The target was a GyrI-like small molecule binding domain-containing protein from Candidatus Woykebacteria.

Target sequence: MASCRVKPDLSRKPSRFETGARNIVIGVFSARSDSFPQANDFVWADAKSWLKGEGLRALNSSVSLAVFMEPGSRYPMFHITLSVVAEKVA

Starting antibody Fv, numbered sequentially along each chain: VH: EVKLVESGGGLVQPGGSLKLSCATSGFTVNDYFMYWVRQNSEKRLEWVAFIVPDDDKQFYADIVKGRFTISRDNAKNTLYLQMSRLKSEDTAMYYCTRRLIFYSFWSDLKKLDNDWGQGTLVTVSA VL: DIQMTQTTSSLSASLGDRVTISCRASQDIDNYLNWYQQKPDGTVKLLIFYASNLQSGVPSRFSGSGSGTDYSLTISNLEQEDIATYFCQQDRSHPSTFGGGTKLEIL

A model of the two together, with the target as the first chain:
């Protein structure tokens, strides 16, 4: 059976947290696909668009990956979460 | 500098077993997708198995499933392929390779880390 | 499974030439296509990923193009060190699969 091709869900807005004397903002982006490169491309494109649109500069990032087999599938599913710590560009 | 060095190949009879090793340096093996890829005498390249970064989940090509086991020893920074019930069609040069895609927020260029070892030859012959 | 075809198995050219190596996928692979170089000693190196992105440290005389099912690797100003076999690989769907290779010889 051909794998189920799942497009990343890009409708979710990034979360924002402000702390201390610095305007530190955290963006969280996720995607799920039977293609790791596709899921990865989507989360990074979303993060870059968010940084540009909000006038932010990335300080750090973290990628979390969950890989699983759905029942009856021959193919892994990749769930990627990208977290970006950013600050306002003064 | 990144190095991947395969070993453990050799001549084996059908039905036999071998364990391949891939000693790595210059990177943390647990941070990368790690693959075994083989090349037969007709020069055809074929994915055999991979293991997921920071996770013990393993995936296999259908033709080796149930016979081969990929594993990782993070303390030794080493990847393994345990091969059992070997067949003549398993004769190939076996390569260890790493893969991970990186992005930069400071440029439009994405980067793919991909490095291959020199290979270790497995010959399955009666 | 996605089948990758390199119809030209062997290609001869002269130093300084421009050569193009073709690769065709059995279905749309959305530019998830990599190119590898295998030297005669067996050493394998990634040249191009995502159809057209040049890998770090690869000379700019190498380029990739194409979309959908049809992709190409172009080598401009051929040099002696470019003697190798060139493989395409799709990375769109598991299992990831390789083309049969195109051996480049220099006259």
């Amino acid at each position: 059976m051909a794998s189920c091709r799942v497009k990343p869900d890009l409708s979710r807005k990034p979360s924002r947290f402000e702390t201390g004397a610095r305007n530190i903002v955290i963006g969280v982006f996720s995607a799920r696909s039977d293609s790791f490169p596709q899921a990865n491309d989507f989360v990074w494109a979303d993060a870059k668009s968010w940084l540009k649109g909000e006038g932010l500069r990335a300080l750090n990032s973290s990628v979390s990956l969950a890989v699983f087999m759905e029942p009856g599938s021959r193919y892994p599913m990749f769930h990627i979460t990208l977290s970006v710590v950013a600050e306002k560009v003064a | 500098e990144v190095k991947l060095v395969e070993s453990g190949g050799g001549l084996v009879q059908p039905g036999g077993s071998l364990k391949l090793s891939c000693a790595t340096s210059g990177f943390t093996v647990n941070d990368y997708f790690m693959y075994w890829v083989r090349q037969n005498s007709e020069k055809r390249l074929e994915w055999v198995a991979f293991i997921v970064p920071d996770d013990d989940k393993q995936f296999y090509a259908d033709i080796v499933k149930g016979r081969f086991t990929i594993s990782r020893d993070n303390a030794k920074n080493t990847l393994y392929l345990q091969m059992s019930r070997l067949k003549s069609e398993d004769t190939a040069m076996y390569y260890c390779t790493r893969r991970l895609i990186f992005y930069s927020f400071w440029s439009d260029l994405k980067k793919l880390d991909n490095d291959w070892g020199q290979g270790t030859l497995v010959t399955v012959s009666a | 499974d996605i089948q990758m075809t390199q119809t030209t198995s062997s290609l001869s050219a002269s130093l300084g030439d421009r050569v193009t190596i073709s690769c065709r996928a059995s279905q749309d692979i959305d530019n998830y296509l990599n190119w590898y170089q295998q030297k005669p000693d067996g050493t394998v190196k990634l040249l191009i990923f995502y159809a057209s992105n040049l890998q770090s440290g690869v000379p700019s005389r190498f380029s990739g193009s194409g979309s959908g099912t049809d992709y190409s690797l172009t080598i401009s100003n051929l040099e002696q060190e470019d003697i190798a076999t060139y493989f395409c690989q799709q990375d769109r769907s598991h299992p990831s699969t390789f083309g049969g290779g195109t051996k480049l010889e220099i006259l």

All structures and outcomes reported here were computational predictions, and none was measured experimentally.

The first candidate, light-chain D30H, probably impaired binding. In CDR-L1, Asp30 had made only marginal contact with target Gln38, and the histidine could not be placed reliably. So slight a contact did not explain the loss, and the starting design remained the running best.

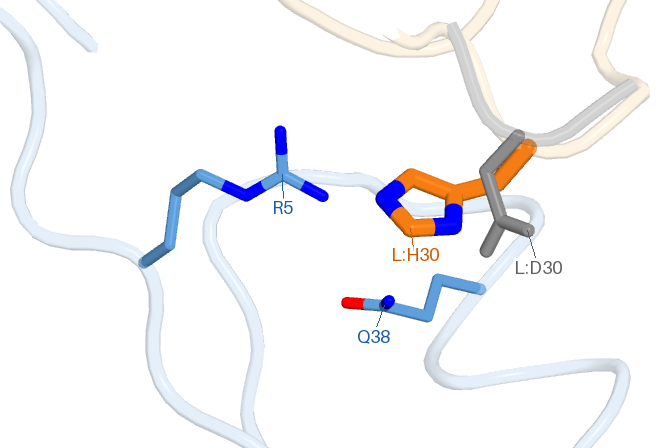
Light-chain D30H is overlaid on the earlier design's pose, with the old side chain in gray, the new one in orange and target Arg5 and Gln38 in blue. Dashes in these pictures mark polar contacts in a single prediction; some don't hold up in repeat predictions, and the text doesn't count them.

With light-chain H94L, binding to the target was likely to be much better. His94 in CDR-L3 had rested against target Tyr75 and Pro76; leucine kept both contacts and also reached Phe78. The pose shifted, and heavy-chain Trp47 met target Tyr75. A nonpolar side chain plausibly suited this cluster of rings better than the polar imidazole. This candidate became the running best.

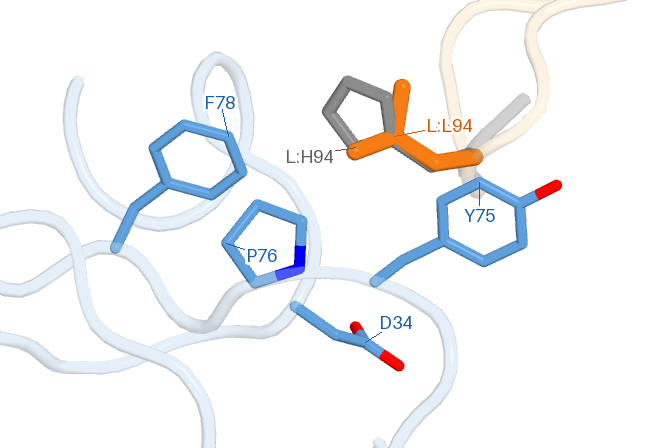
Light-chain H94L is shown with target Asp34, Tyr75, Pro76 and Phe78.

For heavy-chain Y103F with light-chain L94K, the binding outlook was likely negative. Tyr103 in CDR-H3 had contacted target Asn40, Asp41 and Trp44 and hydrogen-bonded to Asp41, whereas phenylalanine retained only Trp44. Light-chain Lys94 kept target Tyr75 and Phe78 but lost Pro76, and the backbone hydrogen bonds from heavy-chain Ser104 and Ser107 to target Lys48 disappeared. Either the missing hydroxyl or the charge beside a nonpolar patch could have contributed, and neither mutation was kept.

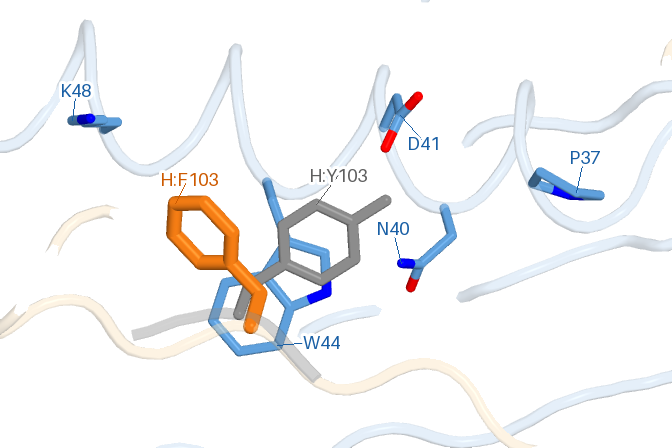
Heavy-chain Y103F is shown with target Pro37, Asn40, Asp41, Trp44 and Lys48.

Judged against the running best, light-chain S93L conferred diminished predicted binding. Ser93 in CDR-L3 had no persistent target contact. Leucine lay against target Arg5, and heavy-chain Ile101 gained contact with target Pro37. These additions did not account for the decline, and serine was retained.

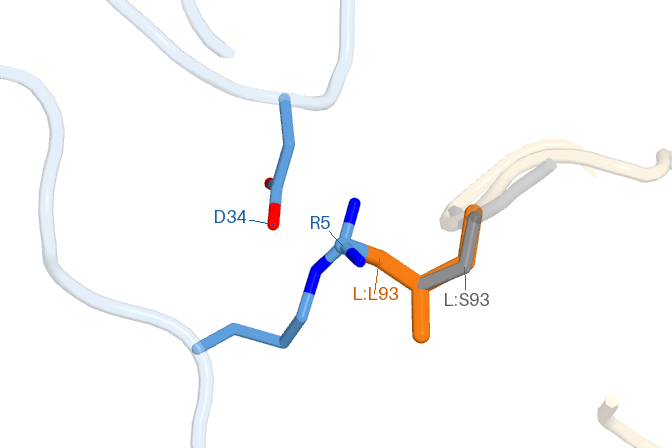
Light-chain S93L is shown with target Arg5 and Asp34.

The candidate carrying light-chain S93K and L94E was predicted to bind far less strongly than the running best. Neither new residue could be positioned with confidence. Replacing the leucine that had covered target Tyr75, Pro76 and Phe78 with a carboxylate, which is costly to remove from water, was a plausible cause, although the lysine's effect could not be separated. Both mutations were discarded.

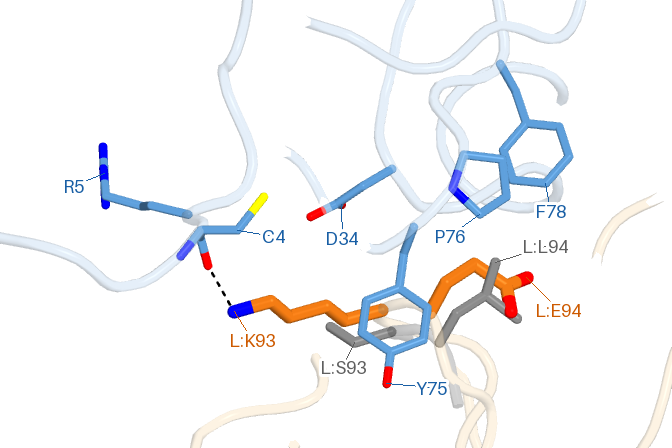
Light-chain L94E and S93K are shown with target Cys4, Arg5, Asp34, Tyr75, Pro76 and Phe78.

Heavy-chain K57E and F59L together probably impaired binding severely. In CDR-H2, Lys57 had lain against target Val67 and hydrogen-bonded to its backbone, while Phe59 had contacted target Val67, Met69 and Pro76. No reliable geometry emerged for the replacements. A glutamate side chain would not ordinarily donate a hydrogen bond, and leucine offers less surface than phenylalanine, so either could have mattered. The pair was rejected.

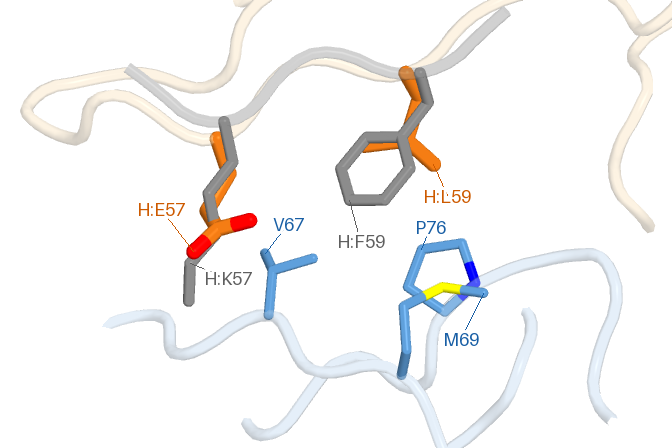
Heavy-chain F59L and K57E are shown with target Val67, Met69 and Pro76.

When heavy-chain F102G was made, binding was likely to be comparable. Neither phenylalanine nor glycine at this CDR-H3 position engaged the target consistently. Nearby, heavy-chain Tyr103 lost its hydrogen bond to the target Asp41 backbone, and heavy-chain Ser104 and Ser107 lost theirs to target Lys48. Those bonds appeared dispensable in this setting, and the running best was unchanged.

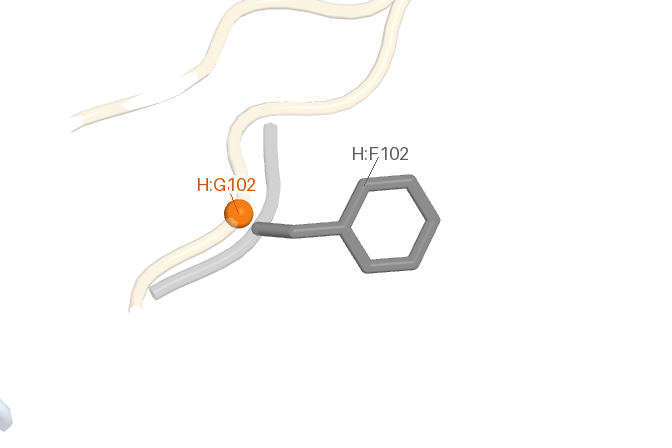
Heavy-chain F102G is shown, with no target residue close enough to be drawn.

The binding outlook for heavy-chain D56N was likely neutral. This CDR-H2 position had no stable target partner as either aspartate or asparagine, which was consistent with its charge mattering little. The mutation was not carried forward.

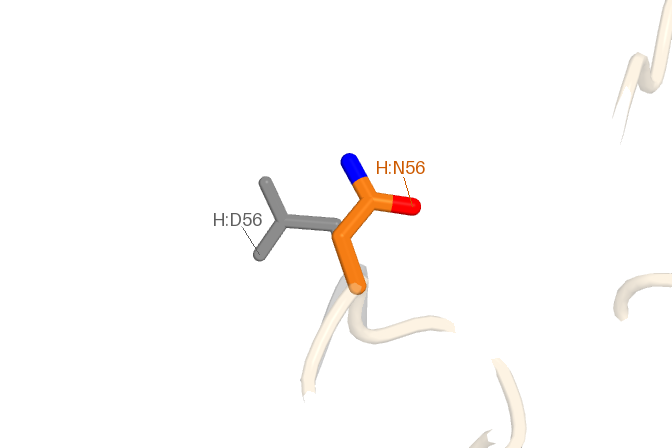
Heavy-chain D56N is shown, with no target residue within drawing range.

Relative to the running best, heavy-chain F105Y with light-chain R92Y conferred greatly diminished predicted binding. Phe105 in CDR-H3 had nestled among target Trp44, Leu51, Ala58, Ser61 and Val84. Arg92 in CDR-L3 had formed a salt bridge with target Asp34 and a backbone hydrogen bond to Ser35. The placement of both tyrosines was uncertain. A hydroxyl in a mostly hydrophobic pocket, the removal of the arginine, or both may have been responsible, and the candidate was dropped.

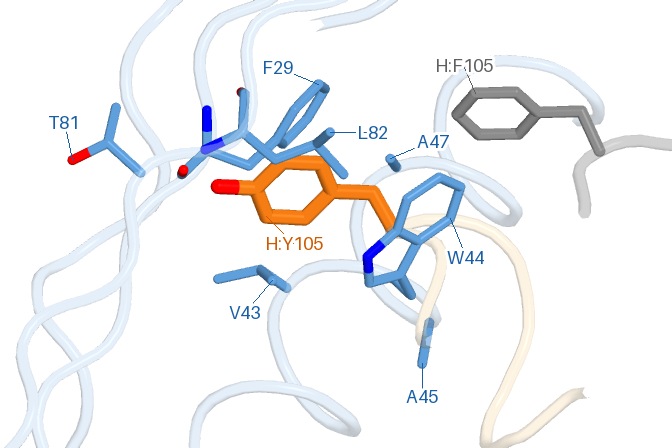
Heavy-chain F105Y is overlaid on the earlier design's pose, with target Phe29, Val43, Trp44, Ala45, Ala47, Thr81 and Leu82.

The heavy-chain Y103R candidate was predicted to bind about as strongly as the running best. Arginine gave up the tyrosine's contacts with target Asn40 and Asp41 but stayed against Trp44, adding a backbone hydrogen bond to it. Heavy-chain Phe102 reached target Val63, while the hydrogen bonds to target Lys48 and the salt bridge from heavy-chain Lys110 to target Asp41 were lost. Gains may have offset losses, and tyrosine was retained.

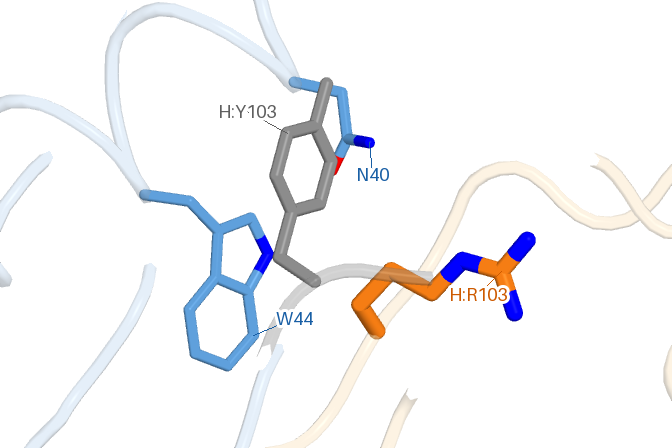
Heavy-chain Y103R is shown with target Asn40 and Trp44, with the old binder overlaid on the new pose.

Heavy-chain Y103I with light-chain D30E probably made no appreciable difference to binding. Isoleucine preserved packing with target Asn40 and Trp44 but not the hydrogen bonds to Asp41. Light-chain Glu30, longer than the aspartate that had grazed target Gln38, hydrogen-bonded to that residue and formed a salt bridge with target Arg5. The two effects may have cancelled, or both may have been small. Neither mutation was adopted.

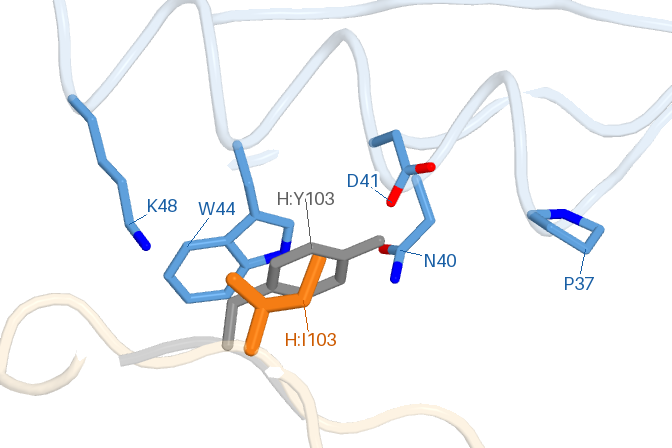
Heavy-chain Y103I is shown with target Pro37, Asn40, Asp41, Trp44 and Lys48.

With heavy-chain Q58T and light-chain D91F, binding was likely to be much better. Position 58 in CDR-H2 made no lasting target contact before or after. In CDR-L3, Phe91 lay against target Pro37 as aspartate had, and an aromatic face plausibly matched the proline ring better than a carboxylate, although neither mutation was tested alone. Heavy-chain Asp108 gained a salt bridge with target Lys48, while light-chain Arg92 lost its bridge with target Asp34. Both mutations joined H94L in the running best.

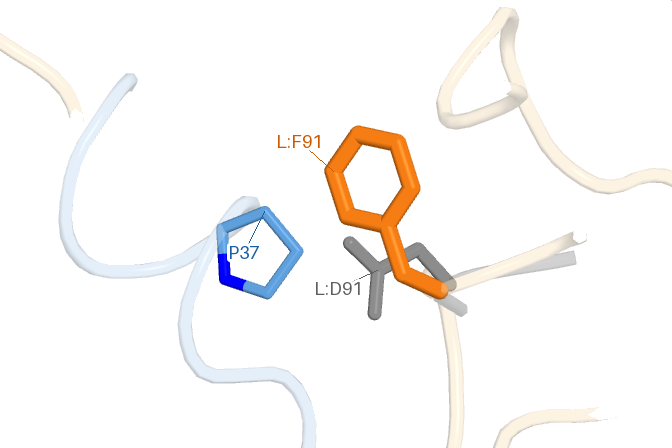
Light-chain D91F is shown with target Pro37.

For heavy-chain F102G with W106S, the binding outlook was likely negative. Gly102 brushed target Asn40, Trp44 and Val63, whereas phenylalanine had lacked a steady partner. Trp106, also in CDR-H3, had only grazed target Ala58; serine instead hydrogen-bonded to target Asp41, from which heavy-chain Tyr103 disengaged. The loop seemed to have rearranged without a net benefit, and the pair was not kept.

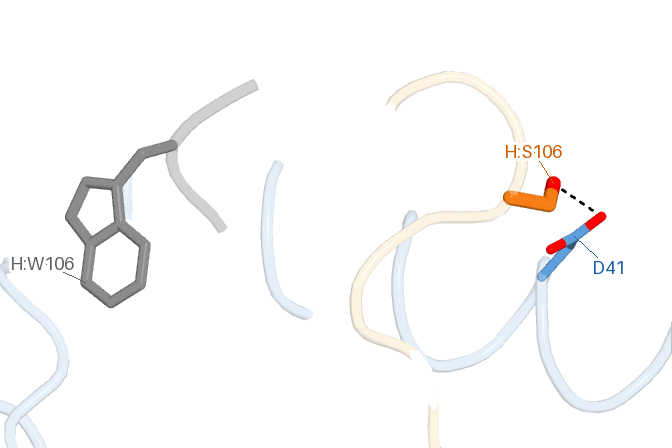
Heavy-chain W106S is shown with target Asp41, with the old binder overlaid on the new pose.

Judged against the running best, heavy-chain D55S with R99G conferred weaker predicted binding. Neither position, in CDR-H2 and CDR-H3 respectively, held a stable target contact before or after mutation. Heavy-chain Tyr103 nevertheless lost its packing with target Asn40 and its hydrogen bonds to Asp41, suggesting an indirect effect on loop shape. The running best stood.

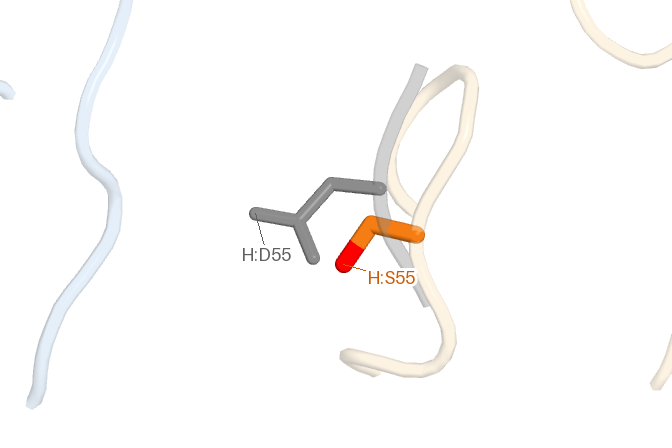
Heavy-chain D55S is shown, with no target residue near enough to appear.

The candidate with heavy-chain R99G alone was also predicted to bind less strongly than the running best. Position 99 again had no regular target partner, yet the same heavy-chain Tyr103 contacts were lost, so D55S was not needed for the decline. Arginine may have supported a CDR-H3 conformation that flexible glycine could not maintain, and it was retained.

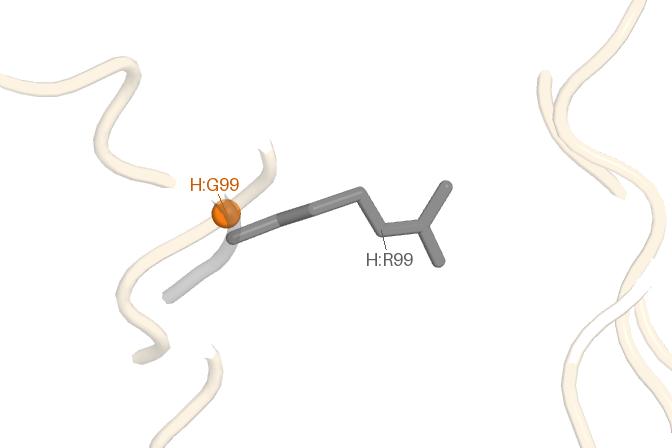
Heavy-chain R99G is shown, with no target residue close enough to be drawn.

Heavy-chain D54G with D113T probably impaired binding. These positions, in CDR-H2 and CDR-H3, did not engage the target steadily in either form. Heavy-chain Phe105 gained contact with target Ala47 and light-chain Tyr50 hydrogen-bonded to target Asp41, but heavy-chain Tyr103 lost target Asn40 and its bond to the Asp41 backbone. The effect was presumably indirect and could not be assigned to one mutation. Both were discarded.

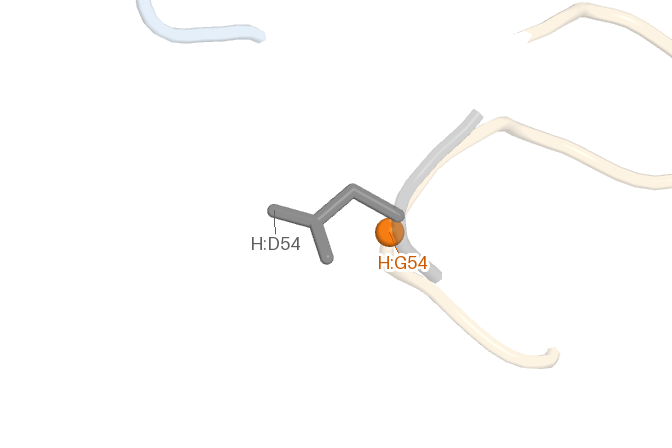
Heavy-chain D54G is shown, with no target residue within drawing range.

When heavy-chain F102G was made alone in the running best that now carried Q58T and D91F, binding was likely to be much poorer. Glycine made only glancing contact with target Phe36 and Asn40. Heavy-chain Tyr103 lost its packing with target Asn40 and Asp41 and its bond to the Asp41 backbone, and light-chain Arg92 approached the similarly charged target Arg5. Because the same mutation had earlier been neutral, tolerance of glycine apparently depended on the surrounding sequence. It was rejected.

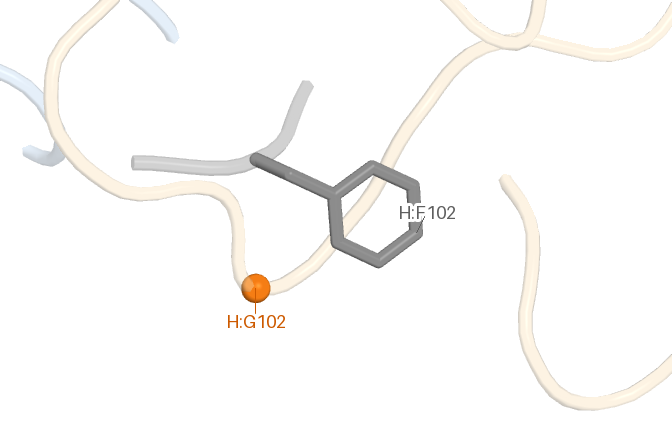
Heavy-chain F102G is shown with the old binder overlaid on the new pose and no target residue close enough to be drawn.

The binding outlook for heavy-chain F102G with L112I was likely strongly negative. Gly102 again skimmed target Phe36 and Asn40, and neither residue at CDR-H3 position 112 made a persistent target contact. Heavy-chain Tyr103 lost its packing with target Asp41 and Trp44 and its bond to the Asp41 backbone. L112I evidently did not rescue the glycine mutation, and the running best was unchanged.

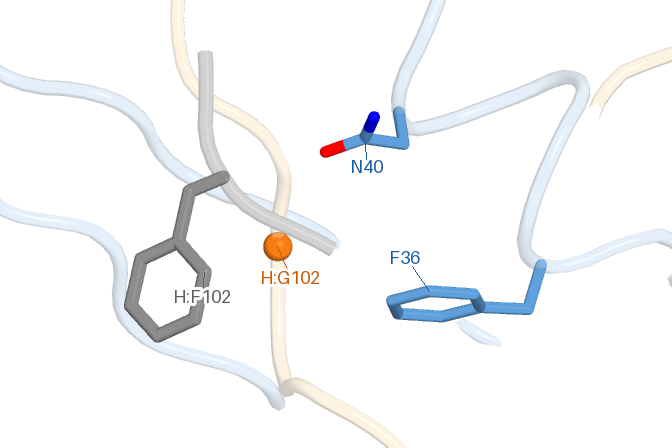
Heavy-chain F102G is shown with target Phe36 and Asn40, with the old binder overlaid on the new pose.

The best design overall carried light-chain H94L and D91F and heavy-chain Q58T. It was predicted to bind far better than the starting design, and its interface was modelled with moderate confidence.

Final sequence: VH: EVKLVESGGGLVQPGGSLKLSCATSGFTVNDYFMYWVRQNSEKRLEWVAFIVPDDDKTFYADIVKGRFTISRDNAKNTLYLQMSRLKSEDTAMYYCTRRLIFYSFWSDLKKLDNDWGQGTLVTVSA VL: DIQMTQTTSSLSASLGDRVTISCRASQDIDNYLNWYQQKPDGTVKLLIFYASNLQSGVPSRFSGSGSGTDYSLTISNLEQEDIATYFCQQFRSLPSTFGGGTKLEIL

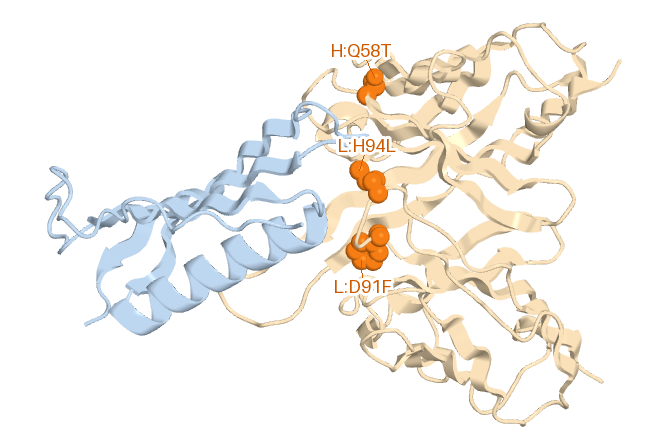
The final complex is shown with the target in pale blue, the binder in pale orange and the side chains that differ from the start as orange spheres.

Overall, the predictions favored nonpolar CDR-L3 side chains against the target's rings: leucine at light-chain 94 for target Tyr75, Pro76 and Phe78, and phenylalanine at light-chain 91 for target Pro37, the latter tested only with heavy-chain Q58T. They also favored keeping heavy-chain Phe105 in the pocket around target Trp44, Leu51 and Val84, and a hydrogen-bond donor and an aromatic ring at heavy-chain 57 and 59 beside target Val67, although this evidence came from paired mutations. Heavy-chain Tyr103 and light-chain Tyr32 supplied hydrogen bonds to target Asp41, while heavy-chain Asp108 paired with target Lys48, and heavy-chain Asp62 and light-chain Asp1 with target Arg74.

The predictions disfavored candidates with a charge at light-chain 94, a larger residue at light-chain 93, histidine at light-chain 30 or, in the final background, glycine at heavy-chain 99 or 102. Heavy-chain Tyr103 had been replaceable earlier, but every weaker candidate built on the final design had loosened its hold on target Asp41. The modelled preference was therefore to preserve the residues that appeared to shape CDR-H3, even where they made no steady contact with the target.